# Mutations in a minibinder against a Corynebacterium sensory transduction regulator

The target is a bacterial sensory transduction regulator from Corynebacterium, or possibly one domain of it. Its site consists of strands and adjoining loops, which mix nonpolar patches with polar and charged side chains.

Target sequence: MTHPEHDTPIAPVSEHTVVDILEAENLDYRLQQDPTPMVRTGFINAAVSFAIEGDYLLCDSMWRGQVDAQRAATALAAVNEWNLTQLTPTLRFFESTPGTLAFSACRRLHIAQGLSRNQAGAFVMSTLDSIVACFQWLEAQFPEAITWEQGDDEHTHDGHDDRPGQADDAEEEK

Starting minibinder, 64 residues: MHKETFREIFGEDIDEYEEEIREMEEEMERSEDPNEVYKRFFQYLFEFQLGLLPKGSSWKARRR

Folding the sequences together gives this model.
């Protein structure tokens, strides 16, 4: 366990910086190398990636839910409300196939000067927390889009190991 | 067509799913509800990308 007072010097950021943080937090990931280095991770409701492009560490994510395009006015209002009231992530939607809307969220950090270990940890973990919070907020807007807890068998006792209403529900659960 | 979108979402690993994507597109053409076919396939890719599916799982058997 790393104490807040025990940090490292500022150093260049790579995809391995992100991997080290995810491993320390016991989060699963995949390191994709071709054609662009990318660290992929996720949660029950979110596919997430980290990549370095130029002087930026980029985090992109995709919400697991898909919404009928007939709801586009509601989707636009929801995206506008989130982006007007929350600093991060930036929420967007798009038509992923004709008739179906998908939602993505992104955040980036300028890293030209490098980061310390604690700075990198803070960015990675606060970004993951904010993405989870954003997509849980979307789930309140579009509860009909939540299908993943009901797909395994017809006799489901309580596939609800994600307890809603926890104070740090954007906090990683590992 | 869908491959490019999935590649942006899930990355270069989607190239390994070309046959499955083609099967999904064919089923969409036959379906009375093409968007339900698309949504089910999207859930399959999502779960596989996250390592949530056992090896050899079929996207056609899942309700997502």

Binder helix 3 supplies much of the starting interface, lying against target A46, A47, R64, Q66 and the stretch around T97. Helices 1 and 2 add contacts that include target R30, Q32 and R40. All structures and effects on binding here are computational predictions, not measurements. Each trial mutates the incumbent, the best binder so far, and its mutations are carried forward only if the variant replaces it.

## Trial 1: N35D and E47Q

Together, N35D and E47Q greatly weaken predicted binding. On helix 3, binder N35 hydrogen-bonds to target T100, and binder E47 forms a salt bridge with target R64. The variant cannot be placed reliably, and either the added charge or the removed one could be responsible.

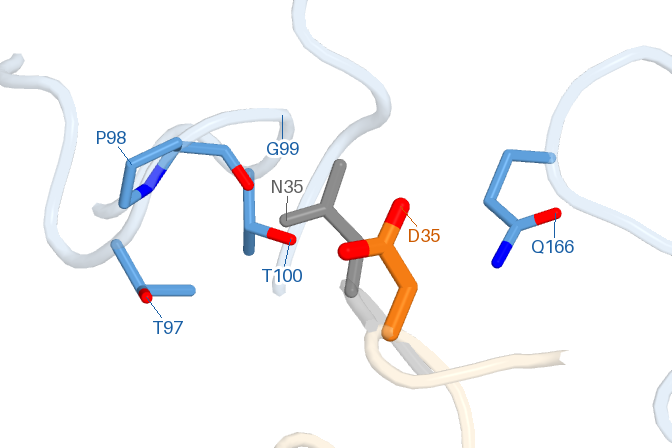
N35D near target G99 and T100, with the old side chain gray, the new one orange and target residues blue. Each close-up shows one of several predicted models, with close polar atoms joined by dashes; a bond that most other predictions lack is treated as absent in the text.

## Trial 2: F42S and L50Y

When F42S and L50Y enter the binder, predicted affinity falls. Binder F42 rests against target R64 and Q66, and binder L50 against target G42 and F43. The new contacts are uncertain, but serine may cover too little surface, or tyrosine may crowd its neighbours.

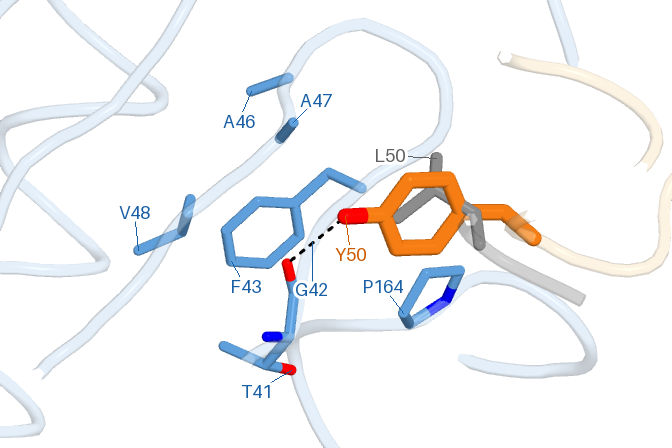
L50Y near target G42, F43 and A46.

## Trial 3: F46N and L52V

The variant with F46N and L52V falls far short of the incumbent in predicted binding. Binder F46 covers target N45, A46, A47 and R64, whereas binder L52 only grazes the site. No dependable pose emerges. Replacing the ring with a small polar amide is the likelier cause.

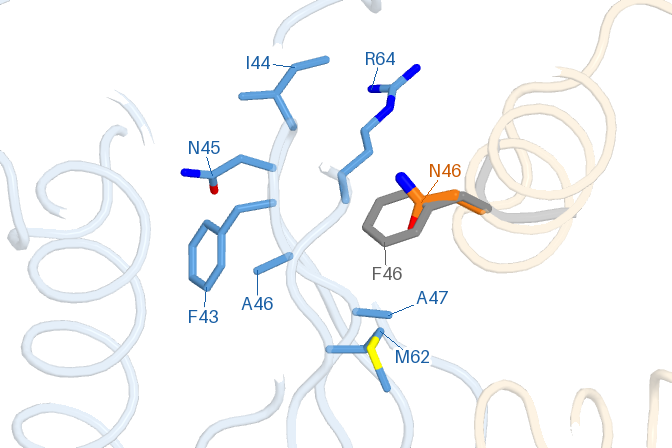
F46N, overlaid on the incumbent's pose, near target A46, A47 and R64.

## Trial 4: F10Y and R62Q

Under F10Y and R62Q, modelled binding is impaired. Binder F10, on helix 1, lightly touches target R40, while binder R62, on helix 4, has no steady partner. The variant's placement is uncertain, and these sparse contacts do not explain the loss.

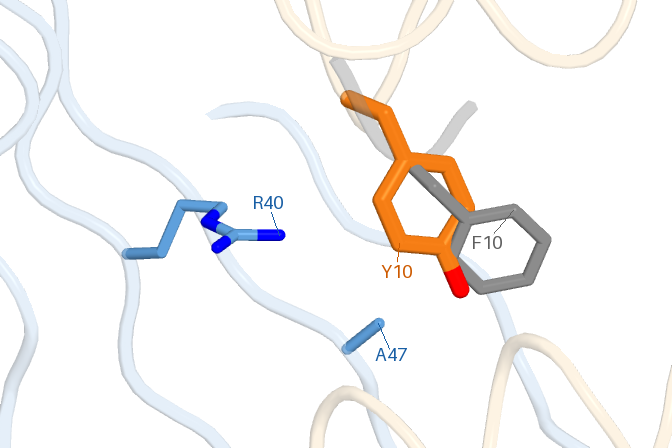
F10Y near target R40 and A47.

## Trial 5: F42W and Q49L

The pair F42W and Q49L is a predicted improvement and is carried forward. Where phenylalanine meets target R64 and Q66, tryptophan lies against target M62, Q66 and A102 and hydrogen-bonds to the R64 backbone. Binder position 49 stays marginal, brushing target A47 instead of R30. The larger ring and its NH donor plausibly supply the gain, although neither mutation is tested alone.

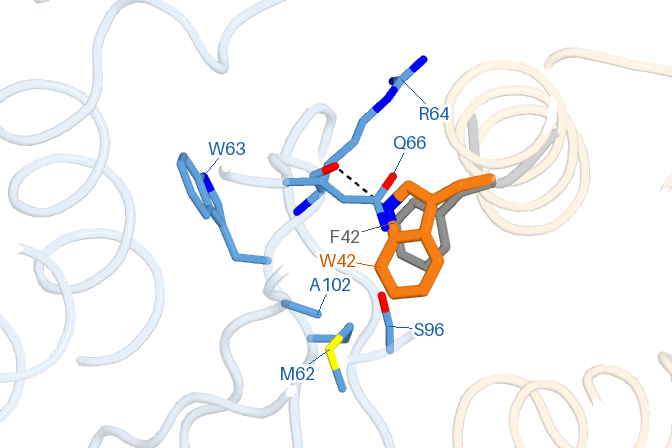
F42W among target M62, R64, Q66 and A102.

## Trial 6: F46M

Engineered into the incumbent, F46M sharply loosens predicted binding. Methionine retains contact with target A46, A47 and R64 but loses M62 and W63. The pose shifts, and binder Y38 leaves target Q66. A flexible hydrophobic chain apparently cannot replace the broad, rigid ring.

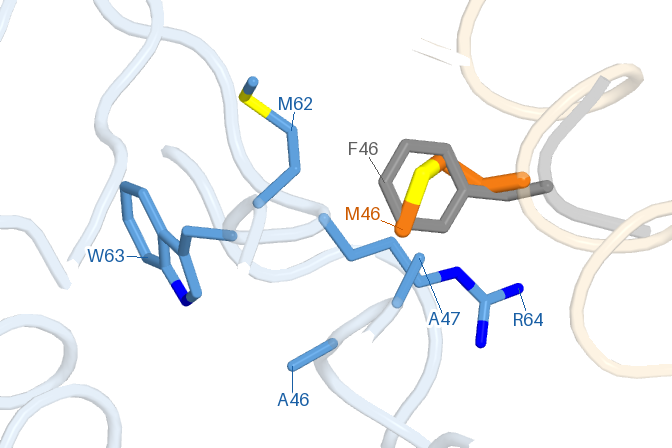
F46M near target A46, A47, M62, W63 and R64.

## Trial 7: D13L and L52Y

D13L with L52Y substantially weakens computed binding. Binder D13, on helix 2, forms a salt bridge with target R30 and a hydrogen bond with target Q32, neither possible for a leucine side chain. Binder L52 merely skims target I44. With no reliable pose, harm from the bulkier tyrosine also remains possible.

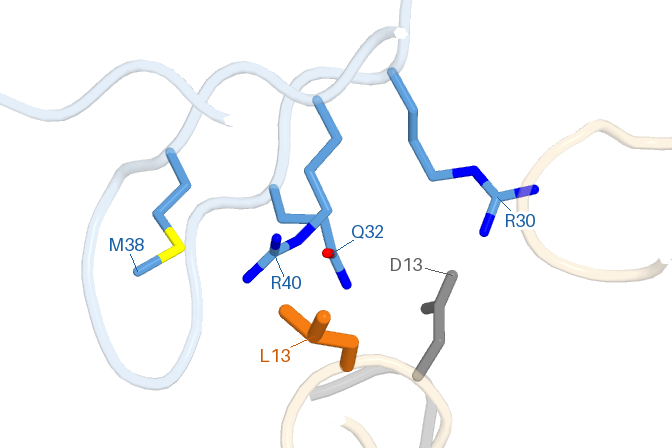
D13L near target R30 and Q32.

## Trial 8: E12R and Q43L

With E12R and Q43L in the binder, expected affinity falls steeply. Binder E12 hydrogen-bonds to the target backbone at Q33 and D34, and binder Q43 to both the backbone and side chain of target R64. The new geometry is unresolved, but reversing a charge and removing an amide could disrupt both attachments.

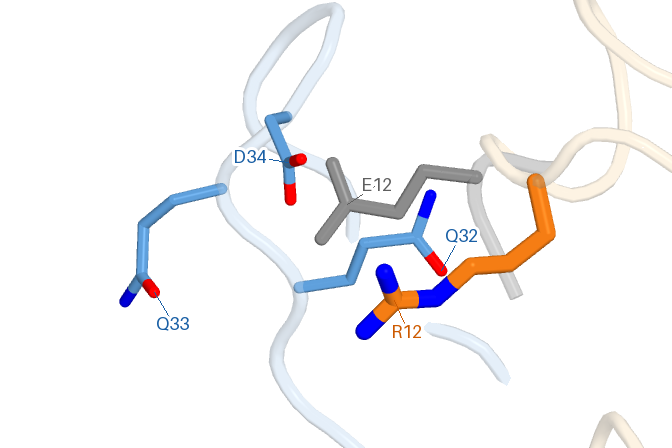
E12R near target Q32, Q33 and D34.

## Trial 9: H2Q

The H2Q variant underperforms the incumbent in modelled binding. Glutamine preserves histidine's hydrogen bond from helix 1 to target T97, yet the pose shifts and binder Y38 separates from target Q66. The cost may therefore be indirect.

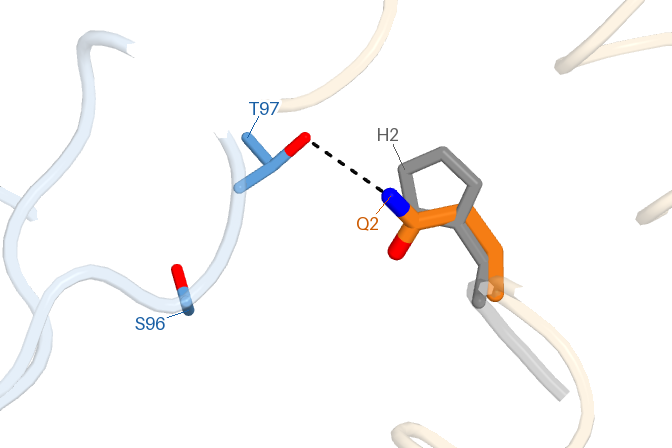
H2Q near target S96 and T97.

## Trial 10: F10L and Y38E

Predicted binding under F10L and Y38E is severely impaired. Binder Y38, on helix 3, lies against target Q66, S96, T97 and T100 and hydrogen-bonds to S96. Binder F10 contacts target A47 and makes a backbone hydrogen bond to target R40. Losing either ring might explain why the variant finds no convincing pose.

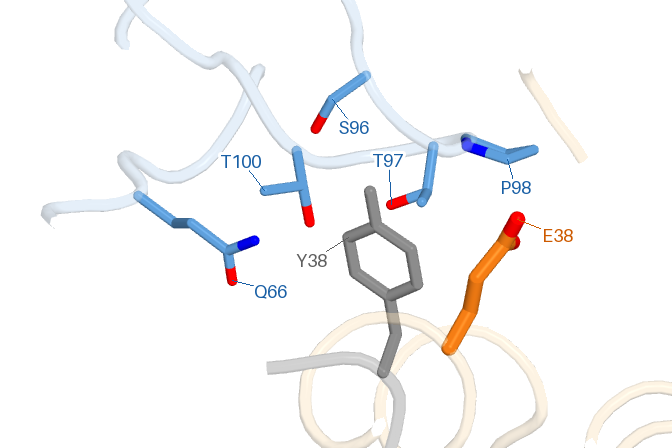
Y38E near target Q66, S96, T97 and T100.

## Trial 11: I9Q and G11Y

I9Q with G11Y is predicted to be a major setback. Binder I9, on helix 1, rests on target M62 and makes a backbone hydrogen bond to target R40, which the binder's loop residue G11 just reaches. The new contacts are unknown. Glutamine may suit the nonpolar contact poorly, or the loop may need glycine's flexibility.

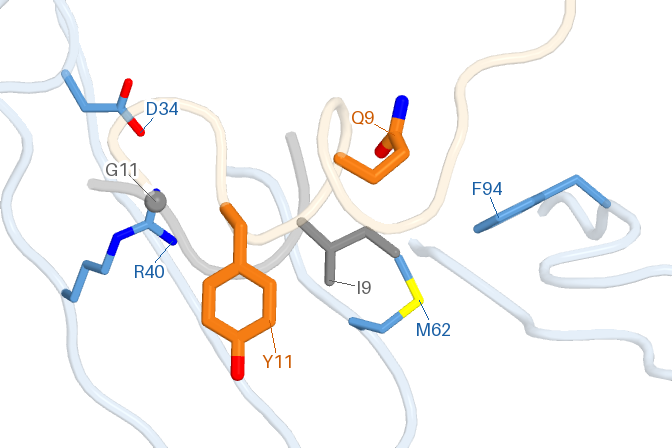
I9Q and G11Y, overlaid on the incumbent's pose, near target R40 and M62.

## Trial 12: Y38N

Introduced into the incumbent, Y38N greatly loosens modelled binding. No trustworthy pose remains, and here the loss belongs to position 38 alone. Asparagine can hydrogen-bond but, like the earlier glutamate, lacks the ring that probably lets tyrosine span target Q66 and the stretch around S96.

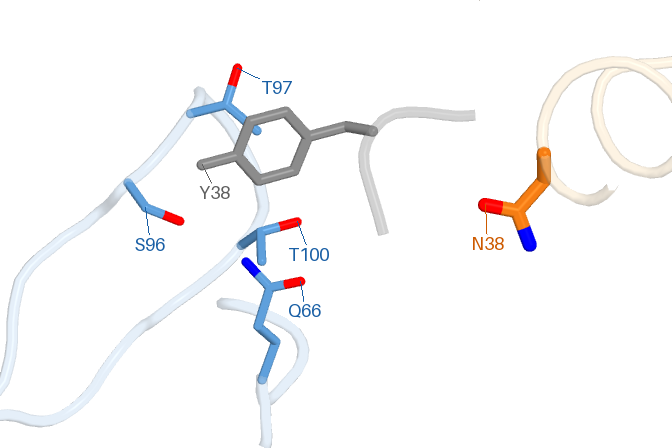
Y38N, overlaid on the incumbent's pose, near target Q66, S96, T97 and T100.

## Trial 13: Q43N and P54K

Together, Q43N and P54K improve predicted binding and join the incumbent. The shorter amide gives up the backbone of target R64, keeps a hydrogen bond to its side chain and adds one to target T147. In a binder loop, K54 faintly contacts target D28, where proline has no steady partner, so charge attraction may help. Packing changes nearby are mixed, and credit cannot be apportioned.

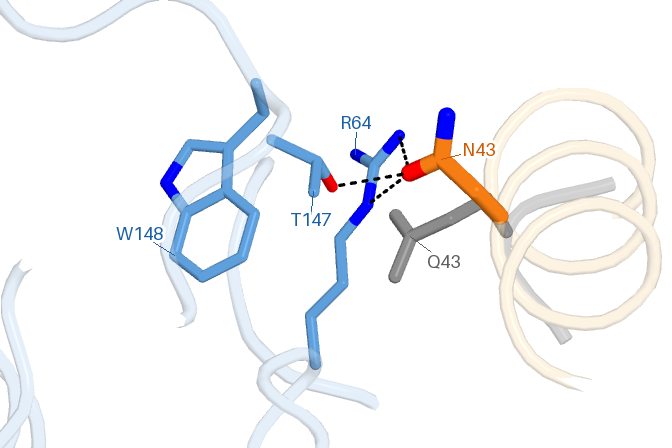
Q43N near target R64, T147 and W148.

## Trial 14: D13S and R63V

When the binder receives D13S and R63V, computed affinity falls. Serine loses the salt bridge to target R30, and binder F10 and E12 lose contacts too. Binder position 63 has no steady contact before or after, which points to the missing aspartate, consistent with trial 7.

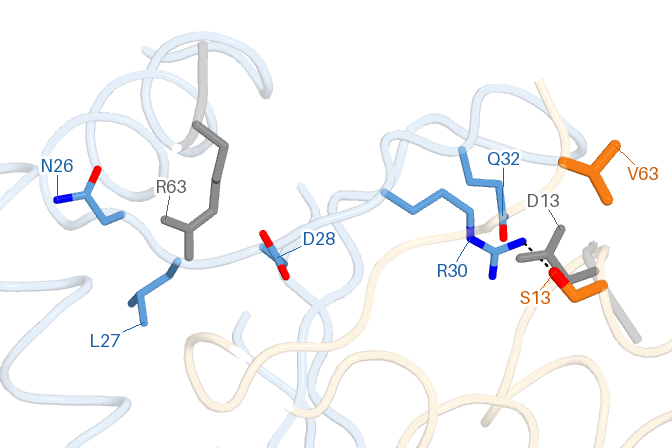
D13S and R63V, shown with target D28, R30 and Q32.

## Trial 15: I9Q and K60H

The variant carrying I9Q and K60H trails the incumbent widely in predicted binding. It cannot be positioned with confidence. Binder K60 has no lasting target contact, so suspicion again falls on placing polar glutamine against target M62.

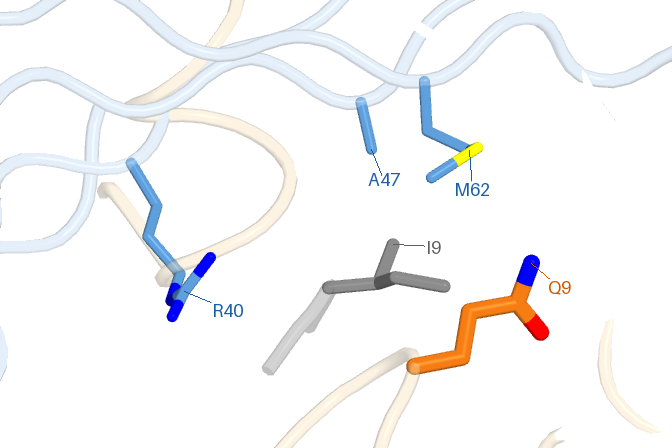
I9Q, overlaid on the incumbent's pose, near target R40, A47 and M62.

## Trial 16: F48T

Under F48T, predicted binding is improved, and the variant becomes the incumbent. Neither side chain at this helix 3 position steadily touches the target, so direct contacts offer no explanation. The helix may settle differently: binder Y38 regains target Q66 and binder W42 regains target A102, although other contacts lapse.

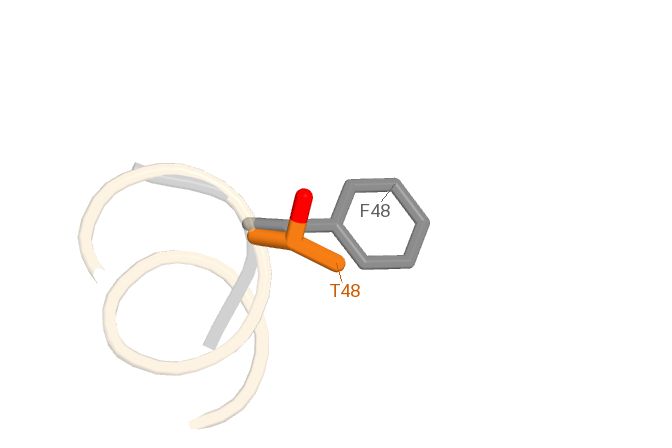
F48T, with no target residue close enough to draw.

## Trial 17: E12S and E47A

The pair E12S and E47A is a computed improvement and is retained. Serine gives up a hydrogen bond to the target Q33 backbone but removes a negative charge beside target D34. Alanine abandons the salt bridge to target R64. The pose shifts, and binder F10 replaces binder E8 in a backbone hydrogen bond to target R40. Relief of repulsion may contribute, though E12R also removes that charge and fares badly, perhaps through its bulk or the accompanying Q43L. The apparently dispensable salt bridge makes N35D the likelier cause in trial 1.

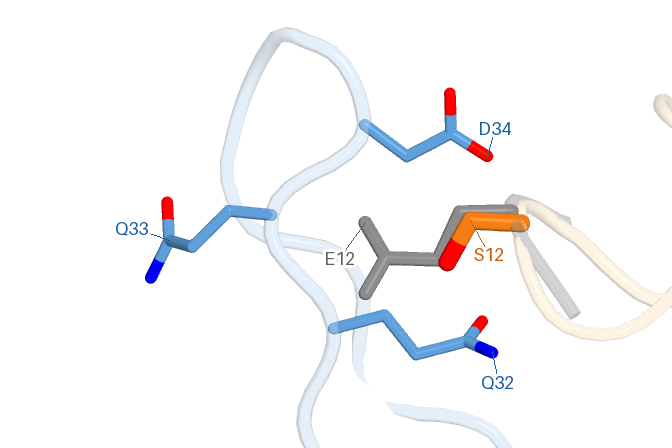
E12S near target Q32, Q33 and D34.

## The design with E12S, F42W, Q43N, E47A, F48T, Q49L and P54K

The trial 17 variant is the best overall. Its interface is confidently modelled, and its predicted binding far exceeds that of the starting design.

Final sequence: MHKETFREIFGSDIDEYEEEIREMEEEMERSEDPNEVYKRFWNYLFATLLGLLKKGSSWKARRR

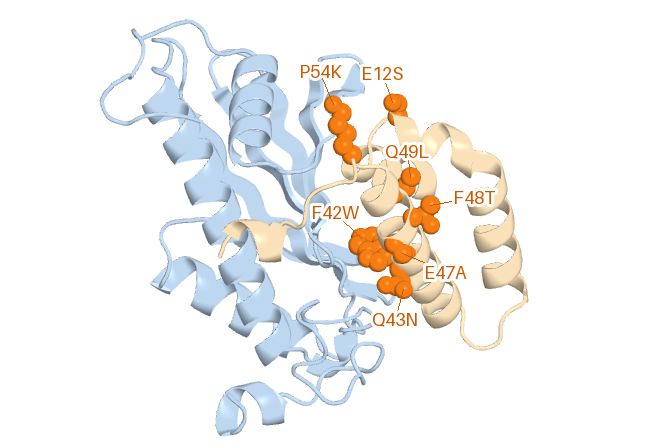
The final complex, with the target pale blue, the binder pale orange and mutated side chains as orange spheres.

The predictions favor an aromatic face on binder helix 3: tyrosine at 38 against target Q66 and S96, tryptophan at 42 beside target M62 and the R64 backbone, and phenylalanine at 46 over target A46, A47 and W63. Single mutations support positions 38 and 46, along with histidine at binder position 2.

Paired mutations, less decisively, favor nonpolar I9 against target M62, acidic D13 opposite target R30, and neutral amides at binder positions 35 and 43, facing target T100 and R64 respectively. Small side chains are accommodated at binder positions 12, 47 and 48. The changes to avoid, on these predictions, are removing the interface rings, making position 9 polar and taking the charge from position 13.